The target is a carrier domain-containing protein from Actinomycetes.

Target sequence: MTTNDVLRALTPLISAHARHLPATASSALTADTRLEQDLRMDSMAIVHVLEDIEDTFGFAIPDERLAGVYTVGDLVDIVRSTSEAPERVA

Starting minibinder sequence: NHPPLRTMIVEAVTKDGRIRTYTVDFFRDGIEISYIDDDGNEVEPFYGEKATDAQAEMLAKFIAAQ

A model of the two together, with the target as the first chain:
């Protein structure tokens, strides 16, 4: 999945737990959107999103990936890096 | 000042790689997550909404990692 594909898939999950959403279409979620500052999400709301990601994409997020979750782009990175883990010998 | 319905202990890794032991207290309408620092002081607790054991565990680990 491309970054935009993942962003599109995450948008409804993130929007379900945000306290503040962009007022216009030009303010749609981007990789730079800050979860706490822009969307007013507290730690519990972010955990709900992480749980929804696990359920939607069918993987467990490793504990070490919980560090540095500040933006929508950080969530996209979790999905891409975890769902694209190598399964085969190069 | 209500006592919790139950308490859970979560060991979590901090951003700098240290082990921190969190206490999660479950109440009828929410949870409280705290830990005791090296000086024996309770670090100001985080209060959250009602949560399952799995959600509380992830929350404690998430808080530690920030």
């Amino acid at each position: 999945m491309t970054t935009n594909d993942v962003l599109r898939a995450l948008t409804p999950l993130i929007s379900a737990h945000a306290r503040h959403l962009p007022a216009t279409a030009s303010s749609a979620l981007t990789a730079d959107t800050r979860l706490e500052q822009d969307l007013r999400m507290d730690s519990m709301a972010i955990v709900h999103v992480l749980e929804d990601i696990e359920d939607t994409f069918g993987f467990a997020i490793p504990d070490e990936r919980l560090a540095g979750v500040y933006t929508v782009g950080d969530l996209v990175d979790i999905v891409r890096s975890t769902s694209e883990a190598p399964e085969r010998v190069a | 000042n209500h006592p919790p319905l139950r308490t859970m202990i979560v060991e979590a890794v901090t951003k700098d790689g240290r082990i921190r032991t969190y206490t999660v207290d479950f109440f009828r309408d929410g949870i409280e997550i705290s830990y005791i620092d090296d000086d024996g002081n309770e670090v100001e607790p985080f209060y959250g909404e009602k949560a399952t054991d799995a959600q509380a565990e992830m929350l404690a680990k998430f808080i530690a990692a920030q």

Every verdict on binding here comes from assessing predicted structures, so structures and outcomes alike are computed rather than measured.

## Trial 1

Binder Phe62 rests against target Ser43, Ile46, Val47 and Val69, while binder Phe27, Gly48 and Ala54 make no steady contact. In which direction do p.Phe27Tyr, p.Gly48Ser, p.Ala54Phe and p.Phe62Tyr together push predicted binding?

Sharply downward, so the starting design remains the reference, the best so far. No reliable pose emerges to show why.

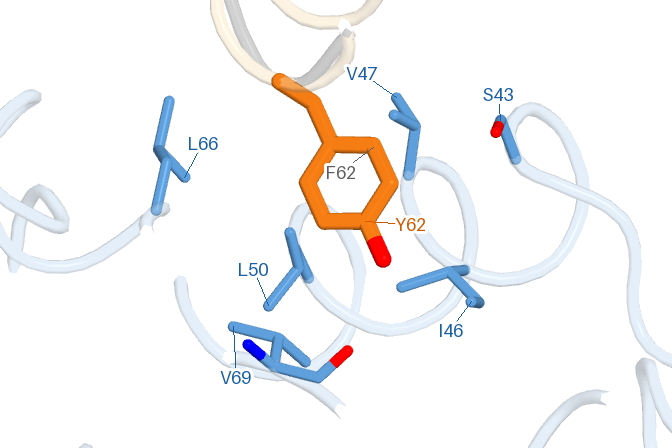
Binder p.Phe62Tyr is overlaid on the earlier pose near target Ser43, Ile46 and Val69, with the old side chain gray, the new orange and target residues blue. Each close-up shows one of several predicted models, with close polar atoms joined by dashes; the text follows the consensus of the predictions, so the two can differ.

## Trial 2

Binder Gln55 hydrogen-bonds to target Glu51, Met58 touches target Val47 and Leu50, and Gln66 bonds to target Leu66's backbone. Are p.Gln55His, p.Met58Asn and p.Gln66Leu likely to hurt the interaction?

Yes, they are predicted to hurt it badly. The pose is uncertain, but short, polar asparagine may cover the hydrophobic patch poorly.

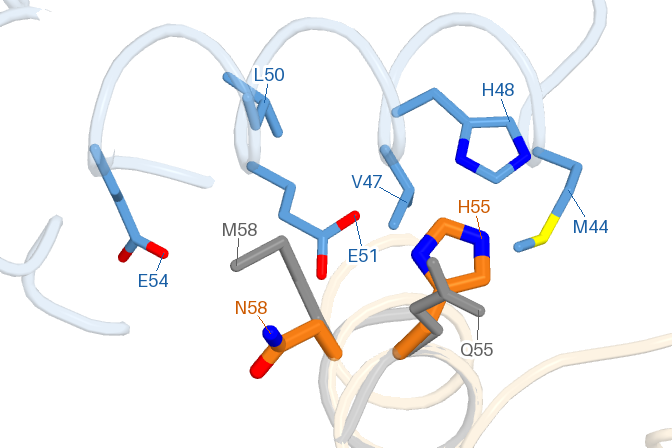
Binder p.Gln55His and p.Met58Asn are overlaid on the earlier pose near target Val47, Leu50 and Glu51.

## Trial 3

Binder Glu49 contacts target Met44 and His48, Lys61 pairs with target Asp63, and Leu59 and Phe62 share target Ser43 and Val47. With p.Glu49His, p.Leu59Met, p.Lys61Tyr and p.Phe62Leu, would the binder lose grip?

Yes, its predicted grip loosens greatly, leaving no dependable pose. Giving up both a salt bridge and the ring at 62 may contribute.

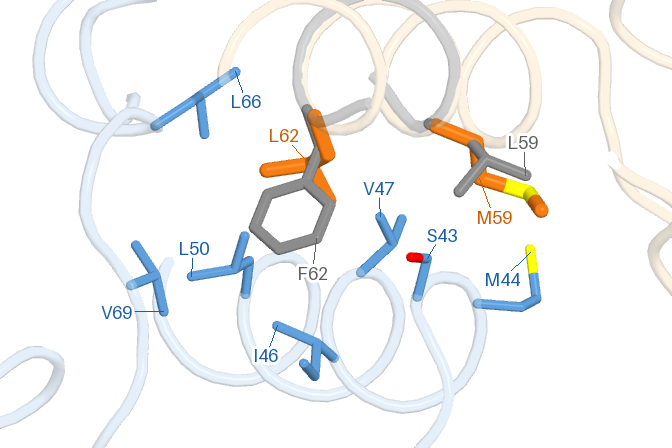
Binder p.Phe62Leu and p.Leu59Met are overlaid on the earlier pose near target Ser43, Met44 and Val47.

## Trial 4

Binder Ala54 has no steady partner, Ala65 touches target Leu66 and Ala67, and Gln66 bonds to target Leu66's backbone. Is the variant with p.Ala54His, p.Ala65Ser and p.Gln66Arg an improvement over the reference?

Yes, a predicted improvement, and all three carry forward. His54 touches target Glu51 and hydrogen-bonds to target Glu54, while Ser65 retains target Ala67. Arg66 lies against target Tyr70 and bonds to the backbone of target Leu66, Ala67 and Val69. Arginine's several hydrogen-bond donors probably suit this loop's carbonyls, though no mutation is tested alone.

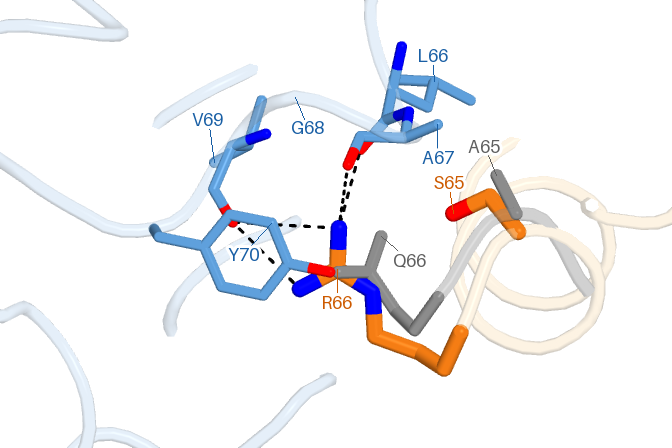
Binder p.Gln66Arg and p.Ala65Ser appear beside target Leu66 through Tyr70.

## Trial 5

Binder Glu49 contacts target Met44 and His48, Met58 covers target Val47 and Leu50, and Phe62 meets target Ser43, Ile46 and Val69. Would p.Glu49Lys, p.Met58Leu and p.Phe62Tyr compromise the hold?

Yes, the modelled hold weakens. Lys49 disengages, and Leu58 trades target Leu50 for target Glu51 and Leu66. Tyr62 keeps the ring's packing and adds a hydrogen bond to target Glu36, suggesting that the cost lies at the other two positions.

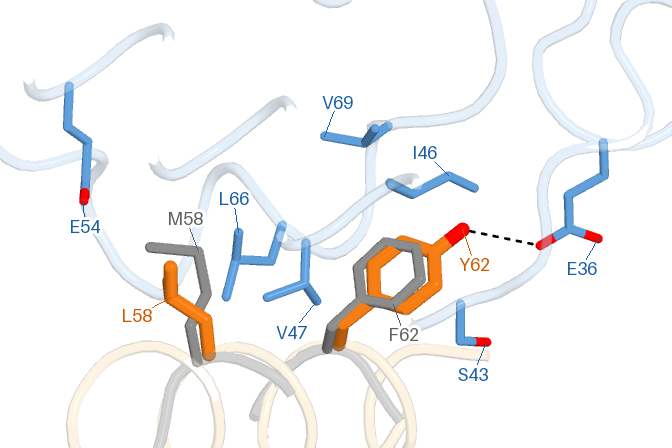
Binder p.Phe62Tyr and p.Met58Leu appear with target Glu36, Ile46 and Val47.

## Trial 6

Binder Lys50 and Ala51 graze target Met44, while Leu59 sits against target Ser43, Met44 and Val47. Are p.Lys50Arg, p.Ala51Phe and p.Leu59Trp tolerated without loss of affinity?

No, predicted affinity falls. Arg50 has no lasting contact, Phe51 meets target Met44, Val47 and His48, and Trp59 adds a hydrogen bond to target Ser43. However, binder Arg66 loses its bonds to target Leu66 and Ala67, so the added bulk may disturb the fit farther along.

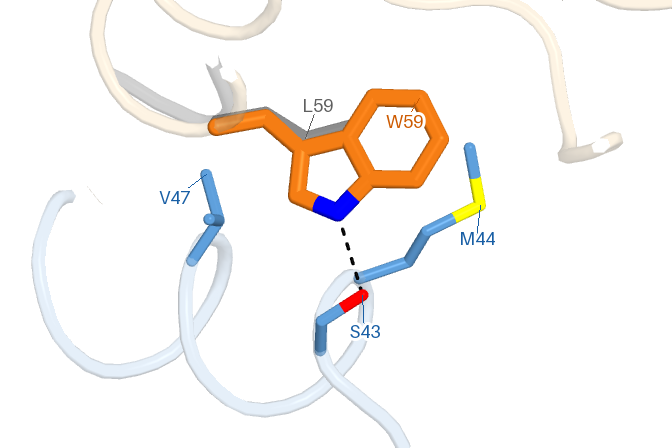
Binder p.Leu59Trp appears with target Ser43, Met44 and Val47.

## Trial 7

Binder Glu49 bonds to target His48, Ala51 brushes target Met44, Thr52 brushes target Glu51, and Phe62 meets target Ser43, Ile46 and Val69. Which way do p.Glu49Leu, p.Ala51Gly, p.Thr52Lys and p.Phe62Trp push binding?

Steeply downward, in the prediction. Lys52 forms a salt bridge with target Glu51, and Trp62 bonds to target Ser43 and packs more widely. Yet Leu49 loses the hydrogen bond and target Met44, Gly51 has no steady partner, and binder His54 leaves target Glu51. These losses may outweigh the gains.

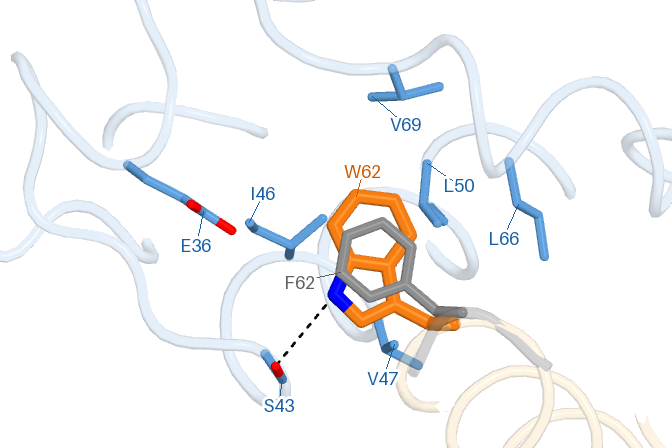
Binder p.Phe62Trp appears with target Ser43, Val47 and Leu66.

## Trial 8

Binder Phe27, Pro45 and Gly48 lack steady target contacts, while Phe62 meets target Ser43, Ile46 and Val69. Are p.Phe27Leu, p.Pro45Leu, p.Gly48Pro and p.Phe62Tyr likely to hurt the interaction?

No, they are predicted to help, and all four join the reference. Tyr62 preserves the packing and hydrogen-bonds to target Glu36. The other three still lack contacts, but binder Ile31 and Tyr47 now reach target Met44, perhaps through subtle reshaping. Tyr62 also appears in two losing variants, so any benefit seems to depend on the accompanying mutations.

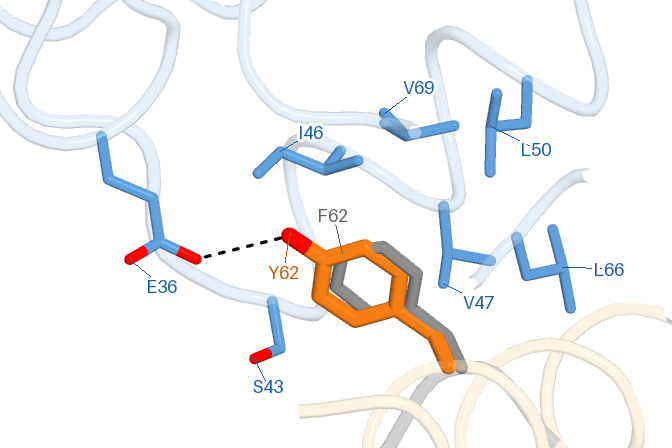
Binder p.Phe62Tyr appears with target Glu36, Ser43, Ile46 and Val69.

## Trial 9

Binder Glu49 bonds to target His48, Lys61 pairs with target Asp63, and Arg66 holds the target's Leu66–Tyr70 stretch. With p.Glu49Lys, p.Lys61Leu and p.Arg66Asn, would the binder lose grip?

Yes, its computed grip loosens greatly. Lys49 only skims target Met44, and Leu61 exchanges the salt bridge for contact with target Leu66. Asn66 still bonds to backbone but misses target Tyr70, while binder Tyr62 switches its bond from target Glu36 to target Val69's backbone. The lost polar pairings probably matter.

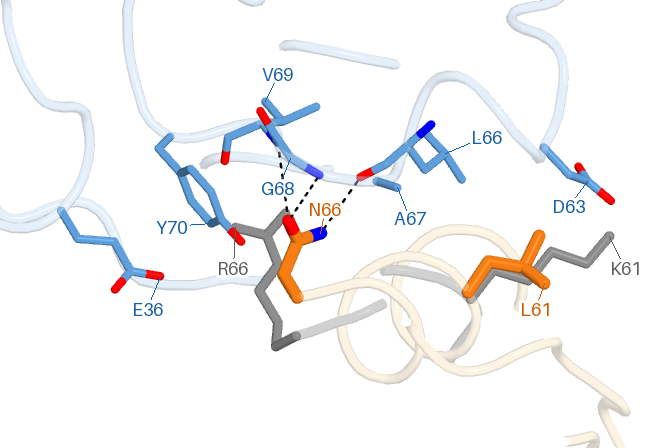
Binder p.Arg66Asn and p.Lys61Leu appear with target Asp63, Leu66 and Tyr70.

## Trial 10

Binder Leu59 covers target Ser43, Met44 and Val47, Tyr62 bonds to target Glu36, and Ser65 now touches target Leu66 and Ala67. Do p.Leu59Phe, p.Tyr62Ile and p.Ser65Val improve on the reference?

No, they are a large predicted step backward, and the pose shifts. Phe59 keeps leucine's partners, but Ile62 makes only glancing contacts and Val65 retains just target Ala67. Binder Glu49, His54 and Arg66 also shed contacts. Isoleucine may be too short to replace the ring.

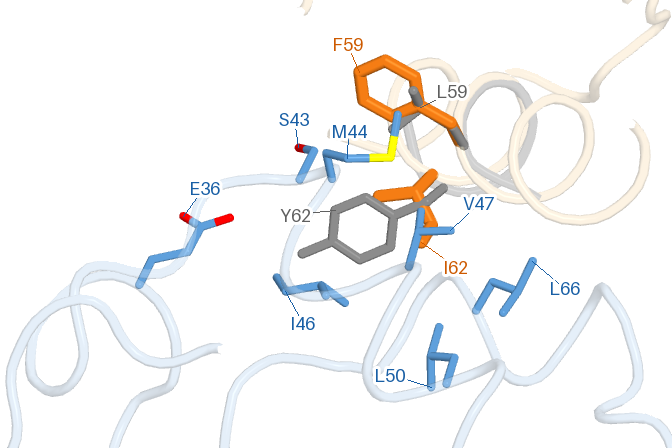
Binder p.Tyr62Ile and p.Leu59Phe appear with target Glu36, Ser43 and Val47.

## Trial 11

Binder Ile31 and Glu49 touch target Met44, Tyr62 bonds to target Glu36, and Ser65 meets target Leu66 and Ala67. Would p.Ile31Trp, p.Glu49Tyr, p.Tyr62Asn and p.Ser65Met compromise the hold?

Yes, the predicted hold suffers severely. With no trustworthy pose, the missing ring at 62 and crowding elsewhere remain only possible causes.

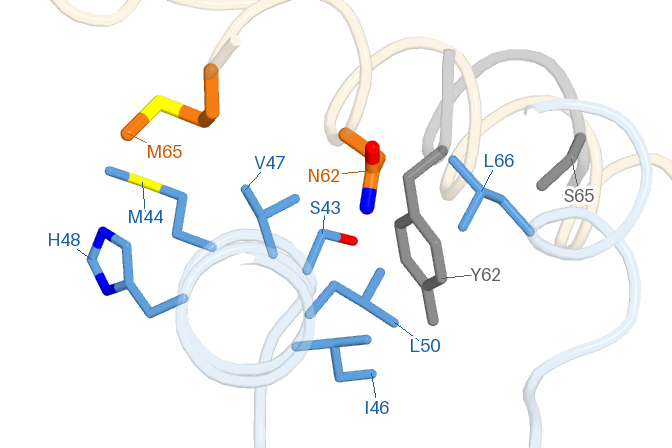
Binder p.Tyr62Asn and p.Ser65Met are overlaid on the earlier pose near target Ser43, Ile46 and Leu66.

## Trial 12

Binder Lys15 grazes target Tyr70, Gln55 bonds to target Glu51, Leu59 covers target Ser43, Met44 and Val47, and Lys61 pairs with target Asp63. Are p.Lys15Arg, p.Gln55Arg, p.Leu59Phe and p.Lys61Arg tolerated without loss of affinity?

No, much predicted affinity is lost. Arg15 bonds to target Ala67's backbone, and Arg55 and Arg61 form salt bridges with target Glu51 and Asp63, respectively. But Phe59 loses target Ser43, binder Ile31 loses target Met44, and binder Tyr62 loses target Glu36 and Val69 while gaining target Val47 and Leu50. Charge pairing apparently cannot offset this rearrangement.

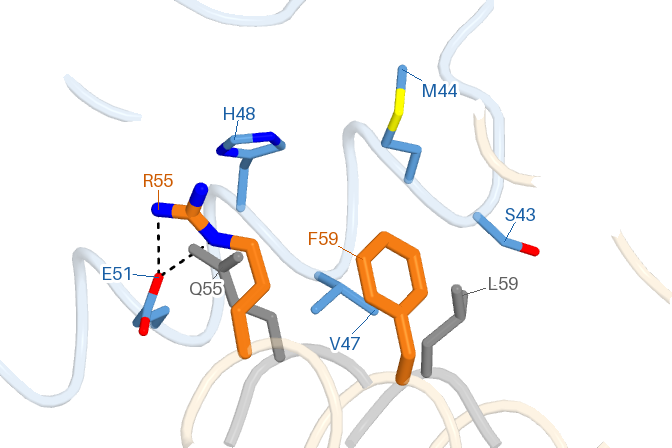
Binder p.Gln55Arg and p.Leu59Phe appear with target Met44, Val47 and Glu51.

## Trial 13

Binder Glu49 bonds to target His48 and Gln55 to target Glu51, while Ser65 and Arg66 engage the target's Leu66–Tyr70 stretch. In which direction do p.Glu49Gln, p.Gln55Lys, p.Ser65Asn and p.Arg66Glu push binding?

Far downward, as modelled. Lys55 bonds to target His48 and Glu51, but Gln49 keeps only target Met44 and Asn65 only target Ala67. Glu66 abandons the loop for target Ser43, and binder Tyr62 loses target Glu36. Glutamate cannot donate hydrogen bonds to carbonyls, which may explain part of the drop.

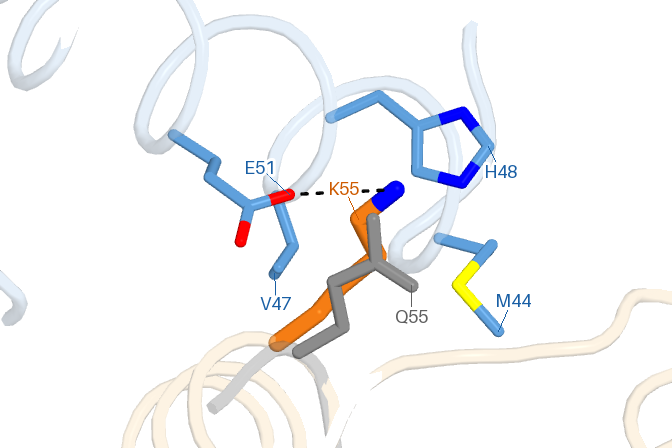
Binder p.Gln55Lys appears with target Met44, His48 and Glu51.

## Trial 14

Binder Lys15 brushes target Tyr70, Ile63 brushes target Ser43, and Met58 covers target Val47 and Leu50. Are p.Lys15Trp, p.Met58Gln and p.Ile63Met likely to hurt the interaction?

Yes, heavy damage is predicted, and the binder cannot be placed reliably. As in trial 2, a polar residue facing hydrophobic surface at 58 is a suspect.

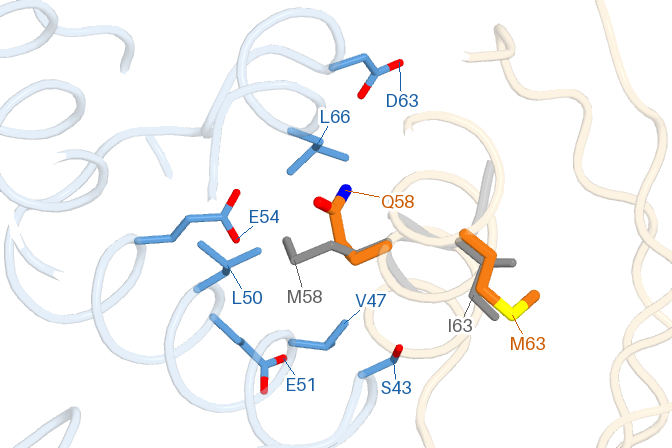
Binder p.Met58Gln and p.Ile63Met are overlaid on the earlier pose near target Ser43, Val47 and Leu50.

## Trial 15

Binder Gln55 bonds to target Glu51, Met58 and Leu59 share target Val47, and Ile63 skims target Ser43. With p.Gln55Phe, p.Met58Gln, p.Leu59Met and p.Ile63Val, would the binder lose grip?

Yes, its expected grip is far looser. No credible pose results, but phenylalanine cannot reproduce the hydrogen bond, and glutamine may again suit position 58 poorly.

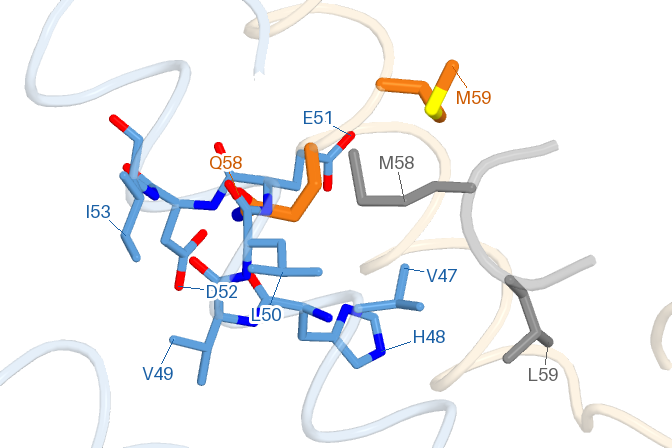
Binder p.Met58Gln and p.Leu59Met are overlaid on the earlier pose near target Val47, Leu50 and Glu51.

## Trial 16

Binder Val13 and Glu44 lack steady partners, His54 contacts target Glu51 and Glu54, and Ser65 touches target Leu66 and Ala67. Do p.Val13Glu, p.Glu44Tyr, p.His54Phe and p.Ser65Arg improve on the reference?

No, predicted binding is far worse, in a different pose. Phe54 now meets target Glu36, Asp42, Ser43 and Ile46, Arg65 pairs with target Glu51, and binder Glu13 and Tyr44 remain unengaged. The new side chains may fit the original arrangement poorly.

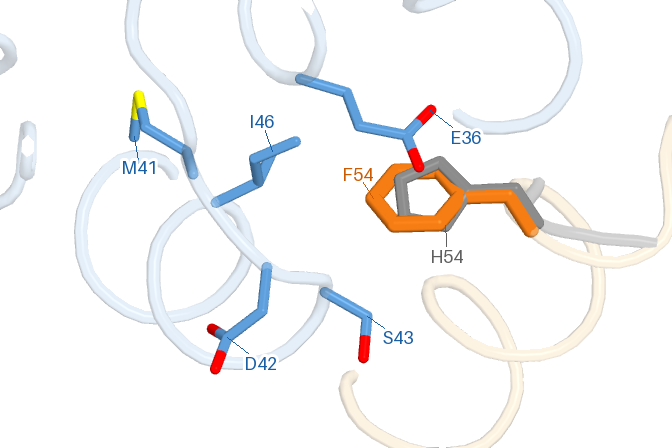
Binder p.His54Phe appears near target Glu36, Asp42, Ser43 and Ile46, with the old binder overlaid on the new pose.

## The resulting design

The best design comes from trial 8 and is predicted to bind far better than the start. It carries p.Phe27Leu, p.Pro45Leu, p.Gly48Pro, p.Ala54His, p.Phe62Tyr, p.Ala65Ser and p.Gln66Arg.

Final sequence: NHPPLRTMIVEAVTKDGRIRTYTVDFLRDGIEISYIDDDGNEVELFYPEKATDHQAEMLAKYIASR

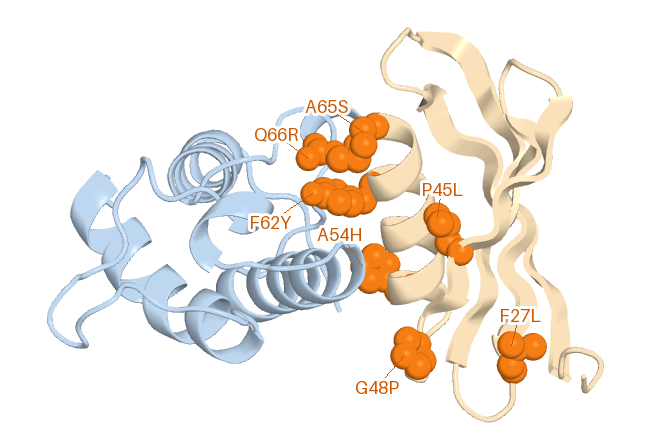
The final complex shows the target in pale blue and the binder in pale orange, with side chains changed from the start as orange spheres.

The predictions favor a binder helix with a hydrophobic center: Met58 and Leu59 over target Met44, Val47 and Leu50, and a single aromatic ring at 62 against target Ser43, Ile46 and Val69. Tyrosine there can also reach target Glu36, while binder Ile31 and Tyr47 help cover target Met44.

Around that center, they favor matched polar partners: binder Glu49 with target His48, His54 with target Glu54, Gln55 with target Glu51, and Lys61 with target Asp63. A small residue at 65 and a long hydrogen-bond donor at 66, here arginine, suit the target's loop.

Because the mutations come in groups, individual preferences remain inferences. Still, the predictions argue against polar residues at binder position 58, aromatics at 59, nonaromatic residues or tryptophan at 62, larger residues at 65, and replacing Glu49 or Arg66. They also disfavor extra salt bridges or bulk gained at the expense of existing contacts.